Target, a cupin type-2 domain-containing protein from Acetobacteraceae: MSASRTLPPSARPFTRSAEAETTVITAVEGRPLPGPVRLRTLAVTPSMVFVETTFAPGVGSPPHSHADHDSIVYVVRGRMRVTIGGETWEAGPGDAFQHLPGVVHHMEALEETVTVEVKSPPVRTW

Starting antibody Fv: VH: QVQLQESGPGLVKPSETLSLTCTVSGGSIIGIALTWIRQPPGKGLEWIGYIILSRYTNYNPSLKSRVTISVDTSKSQFSLKLSSVTAADTAVYYCATSGDEDDPFVGVFRVWGHGTTVTVSS VL: DIQMTQSPSSVSASVGDRVTITCRASQGIDFVLAWYQQKPGKAPKLLIYAADILESGVPSRFSGSGSGTDFTLTISSLQPEDFATYYCQQFWSTSITFGQGTKVEIK

The site consisted mostly of target loops, around E29–R31, P63–H69, G85–G86 and L100–V104, with D70, T83 and H106 on strands. Antibody residues are marked VH or VL, and unmarked residues belong to the target. Numbering is sequential along each chain. Every structure here, and every gain, loss or tie, was computed rather than measured. Each candidate was made from the best design so far, called the parent.

## Candidate 1

VH Y56V/F105W changed two aromatics: VH Y56 in CDR-H2 had hydrogen-bonded to D70 and lain against P101, while VH F105 in CDR-H3 had rested on R31. The candidate ranked far worse. It could not be placed reliably on the target, so losing the D70 bond and crowding CDR-H3 were only possible explanations.

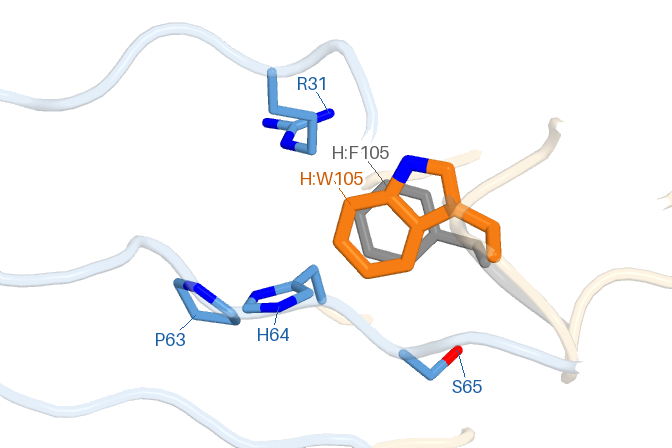
VH F105W, with the old side chain in gray, the new one in orange, and target R31, P63, H64 and S65 in blue. Here and below, any dashes link polar atoms that lie close in one sampled model; some don't hold up in repeat predictions, and the text doesn't count them.

## Candidate 2

Before VH I30V/Y50H/I52T, VH I30 had grazed M1, VH Y50 had hydrogen-bonded to the G102 backbone, and VH I52 had covered A67 and P101. This combination ranked worse. No dependable complex emerged, though the smaller CDR-H2 side chains may have fitted P101 and G102 less well.

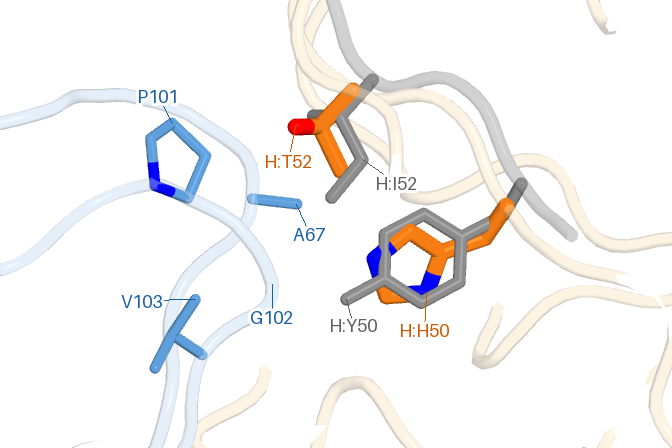
VH I52T/Y50H with target A67, P101, G102 and V103.

## Candidate 3

VH G31V/I32Y enlarged two CDR-H1 residues that had only brushed A67 and, for the glycine, D68. The ranking hardly moved, and the parent stayed. VH V31 reached M1, VH Y32 found no lasting partner, and VH E101 settled against D68. This edge apparently accepted bulk without rewarding it.

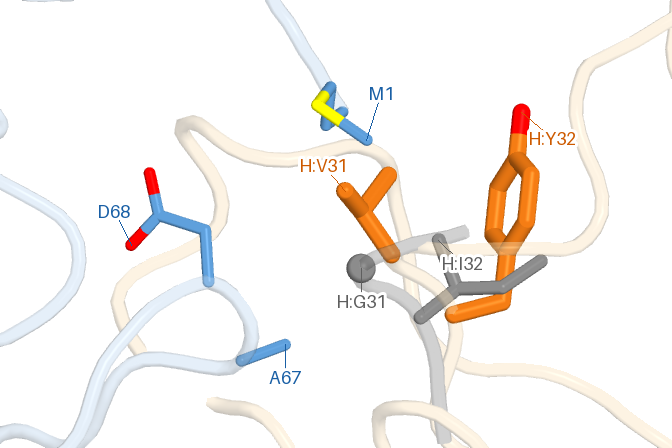
VH G31V/I32Y with target M1, A67 and D68.

## Candidate 4

VH L53N/E101P replaced a CDR-H2 leucine lying against D68 and a CDR-H3 glutamate touching S2. It ranked about level with the parent and was not kept. VH N53 hydrogen-bonded to the A67 backbone, and VH P101 skimmed M1. Elsewhere, VL D30 gained packing on P63 while VH Y56 lost its packing on D70, so the changes may have cancelled.

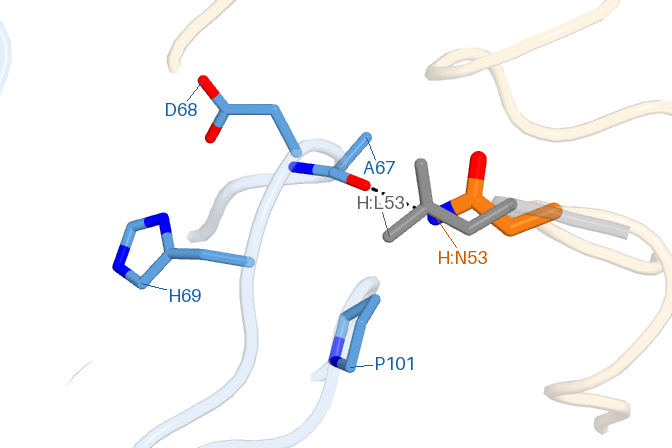
VH L53N with target A67, D68, H69 and P101.

## Candidate 5

VH E101I and VL D30I made two acidic positions hydrophobic. The first had contacted S2, and the second, in CDR-L1, had faintly touched P63. The pair ranked worse. The isoleucines packed against D68 and P63 respectively, and those contacts did not explain the drop.

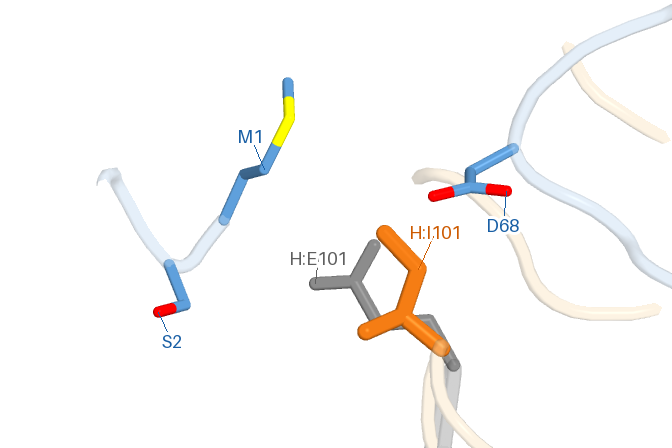
VH E101I with target M1, S2 and D68.

## Candidate 6

VH P104S and VL F31D changed two residues lying against target R31. The proline had also hydrogen-bonded to S65 through its backbone, and the phenylalanine had touched P63. This candidate ranked better and became the parent.

VL D31 formed a salt bridge with R31. VH S104 kept the R31 packing and the backbone pairing with S65, and added a hydrogen bond to the E29 backbone. VH F105 also spread onto P63 and H64, and VL D30 onto P63. Polar partners probably suited the arginine and its loop, although neither mutation was tested alone.

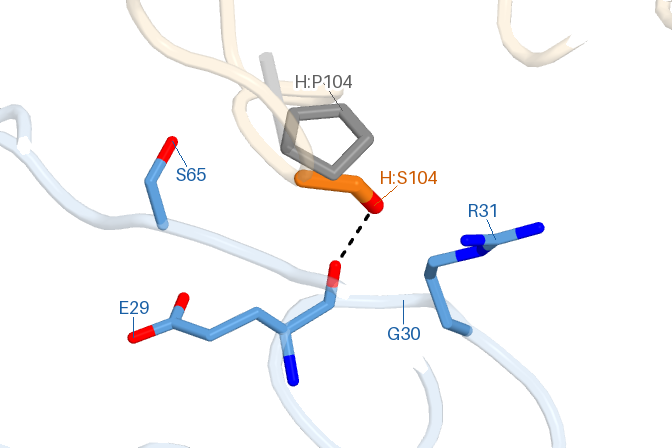
VH P104S with target E29, G30, R31 and S65.

## Candidate 7

VH L53Y came with VL S93G. In this parent, the leucine had sat loosely by A67–H69 and P101, and the CDR-L3 serine had grazed G85. The result ranked worse. VH Y53 packed against D68 and bonded to its backbone, but VL G93 stayed marginal and VL T94 lost V103. Glycine may have loosened CDR-L3, or tyrosine may have shifted the fit.

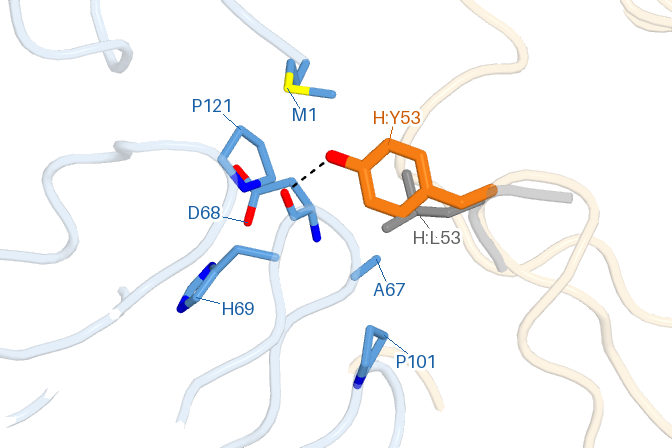
VH L53Y with target residues including A67, D68, H69 and P101.

## Candidate 8

VH S54G/S104P and VL D31F altered a CDR-H2 serine with no stable contact, the serine bonded to E29 and S65, and the aspartate paired with R31. The candidate ranked far worse, with no trustworthy pose. Two of its mutations undid candidate 6, so losing those polar contacts was the likeliest cause.

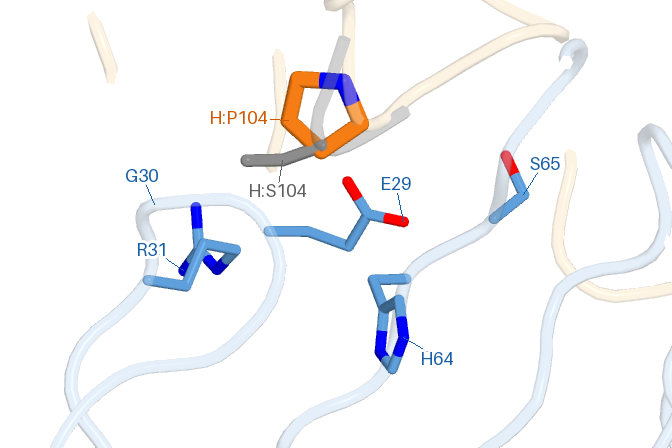
VH S104P with target E29, G30, R31, H64 and S65.

## Candidate 9

VH I30T changed a residue with no persistent contact, and VL W92Y changed a CDR-L3 tryptophan spanning P63, T83 and G86. Together they ranked better, and both were carried forward. VL Y92 retained G86 and both packed against and hydrogen-bonded to H106, while VH T30 just reached M1. The new histidine contact may have helped, but its share was not isolated.

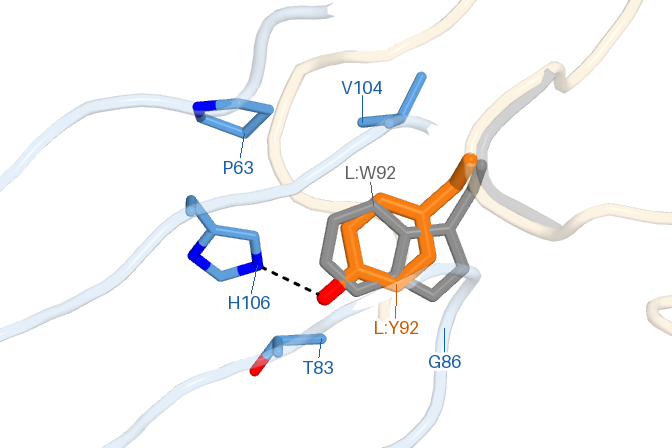
VL W92Y with target P63, T83, G86, V104 and H106.

## Candidate 10

VH G31K/Y50N/F105Q replaced a glycine brushing M1 and A67, the tyrosine bonded to G102, and the phenylalanine covering R31, P63 and H64. It ranked far worse. VH N50 lost G102, and VH K31 and VH Q105 made only glancing contacts. Removing the two rings probably cost more than was recovered by VH L53 meeting P101 and VH S104 packing against E29.

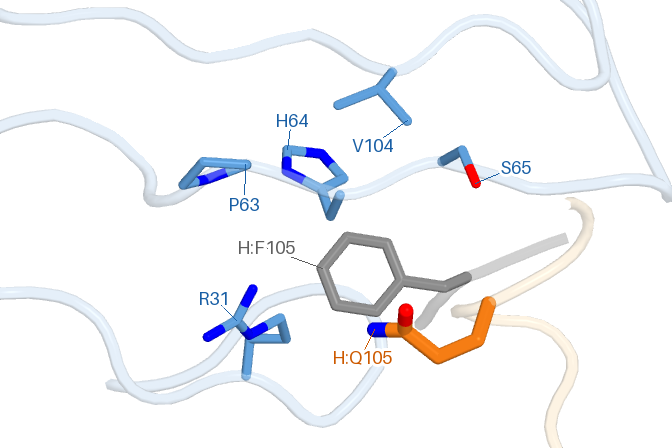
VH F105Q with target R31, P63, H64, S65 and V104.

## Candidate 11

VH S54G/G107S and VL F91D lay outside the main contacts. Neither VH residue had engaged the target steadily, and VL F91 had merely skimmed V104. The trio ranked better and became the parent.

The new residues were no more engaged than the old, but VL Y92 gained a backbone-to-backbone hydrogen bond with G86. A small adjustment of CDR-L3 was a plausible reason, though no single mutation could be credited.

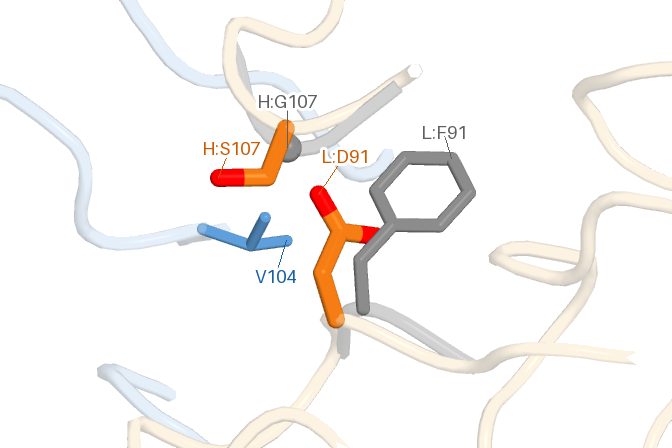
VL F91D and VH G107S with target V104.

## Candidate 12

VH Y50L and VL Y92S replaced two tyrosines, the first bonded to G102 and the second resting on T83 and bonded to G86 and H106. This pair ranked far worse. VH L50 had no stable contact, and VL S92 only grazed G85. Packing on D68, D70 and V103 also disappeared, although VL D30 picked up H106. Neither replacement offered tyrosine's combination of reach and hydrogen bonding, which likely mattered.

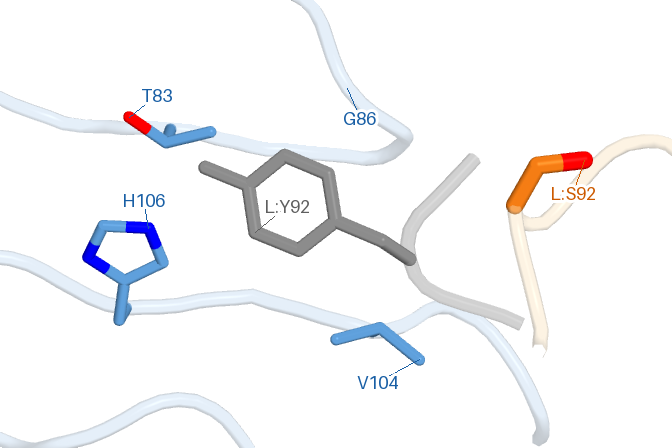
VL Y92S with target T83, G86, V104 and H106.

## Candidate 13

VH L53N and VL D30L/Y92W changed the residues touching D68, P63 and the T83/G86/H106 patch, respectively. The outcome was roughly a tie, so the parent remained.

VH N53 bonded to the A67 backbone, and VL L30 covered P63 and H106. VL W92 kept the patch and the G86 bond and added P63, but lacked the H106 hydrogen bond. Broader packing here may have offset that loss, along with the packing lost at D70 and V103.

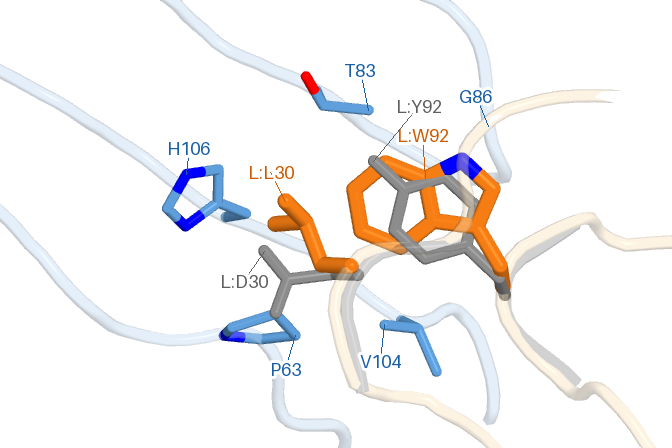
VL Y92W/D30L with target P63, T83, G86, V104 and H106.

## Candidate 14

VH E101H/D103K removed two CDR-H3 acids, one lightly touching M1 and the other E29 and S65. It ranked about the same and was not adopted. VH H101 made no lasting contact and VH K103 remained peripheral, suggesting that charge mattered little there.

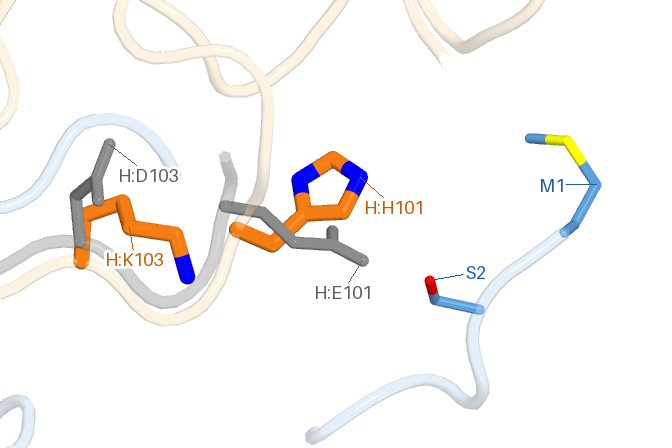
VH D103K/E101H with target M1 and S2.

## Candidate 15

VH G31D/F105D/V106I changed a glycine grazing M1, A67 and D68, plus two central residues. VH F105 had covered R31, P63, H64 and V104, while VH V106 had nestled against S65–A67 and G102, its backbone bonded to S65. The candidate ranked far worse.

VH D31 met M1 and VH D105 formed a salt bridge with R31, but VH I106 kept only G102. VH S104 also lost its hold on E29, R31 and S65. The new charge pair apparently could not compensate for an unseated CDR-H3.

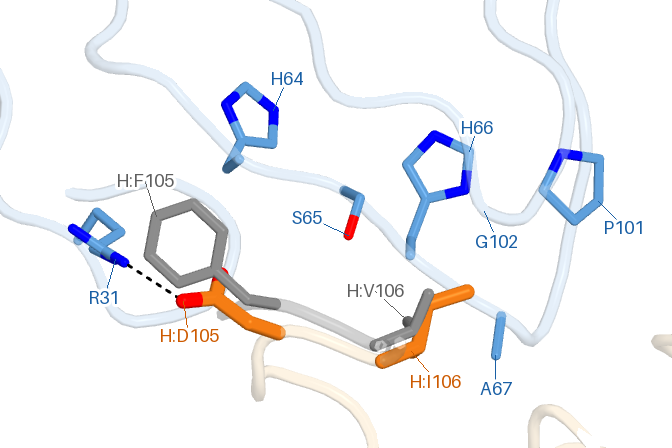
VH F105D/V106I with target R31, H64–A67, P101 and G102.

## Candidate 16

VH L53E and VL D31L replaced the leucine against D68 and the aspartate paired with R31. They ranked far worse than the parent. The salt bridge vanished, VH E53 found no steady partner, and VH Y56 left D70 for V103 as VH R55 met P101. Both the lost charge pair and repulsion near D68 and D70 could have contributed.

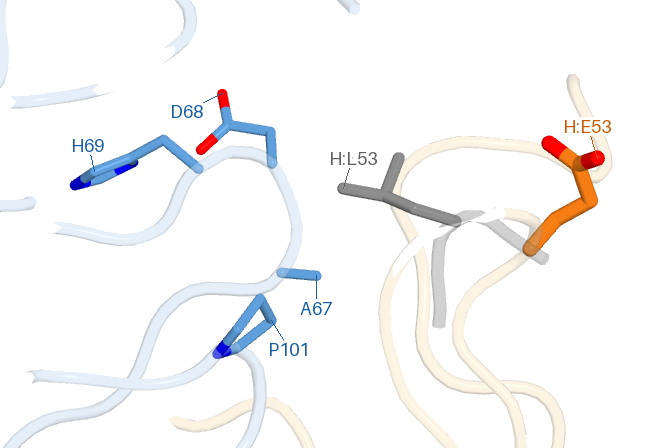
VH L53E with target A67, D68, H69 and P101.

## The resulting design

Candidate 11 was the best overall. It carried VH I30T/S54G/P104S/G107S and VL F31D/F91D/W92Y, ranked far better than the start, and had a confidently predicted interface.

Final sequence: VH: QVQLQESGPGLVKPSETLSLTCTVSGGSITGIALTWIRQPPGKGLEWIGYIILGRYTNYNPSLKSRVTISVDTSKSQFSLKLSSVTAADTAVYYCATSGDEDDSFVSVFRVWGHGTTVTVSS VL: DIQMTQSPSSVSASVGDRVTITCRASQGIDDVLAWYQQKPGKAPKLLIYAADILESGVPSRFSGSGSGTDFTLTISSLQPEDFATYYCQQDYSTSITFGQGTKVEIK

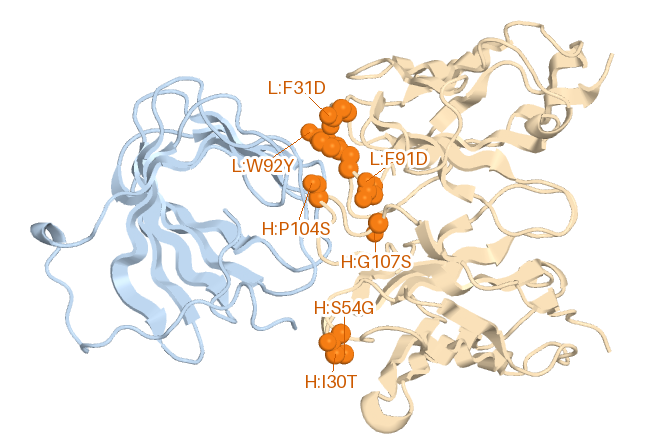
The final complex, with the target in pale blue, the binder in pale orange, and side chains that differ from the start as orange spheres.

Because mutations always came in groups, the preferences at single positions remained inferences. Around target R31, the predictions favored an acid at VL 31 together with a small hydrogen-bonding residue at VH 104. Along P63–A67, they favored close hydrophobic packing from VH F105 and VH V106. Tyrosines suited VH 50 and VH 56, where they reached the G102 backbone and D70, with VH I52 covering A67 and P101. VL 92 did best with an aromatic against T83, G86 and H106, while VL V32 and VL T94 supplied compact packing on V104 and V103.

The predictions disfavored shrinking those aromatics, making VL 31 hydrophobic, or putting an acid at VH 53 beside D68. They also went against trading the CDR-H3 packing and backbone bonds for another salt bridge.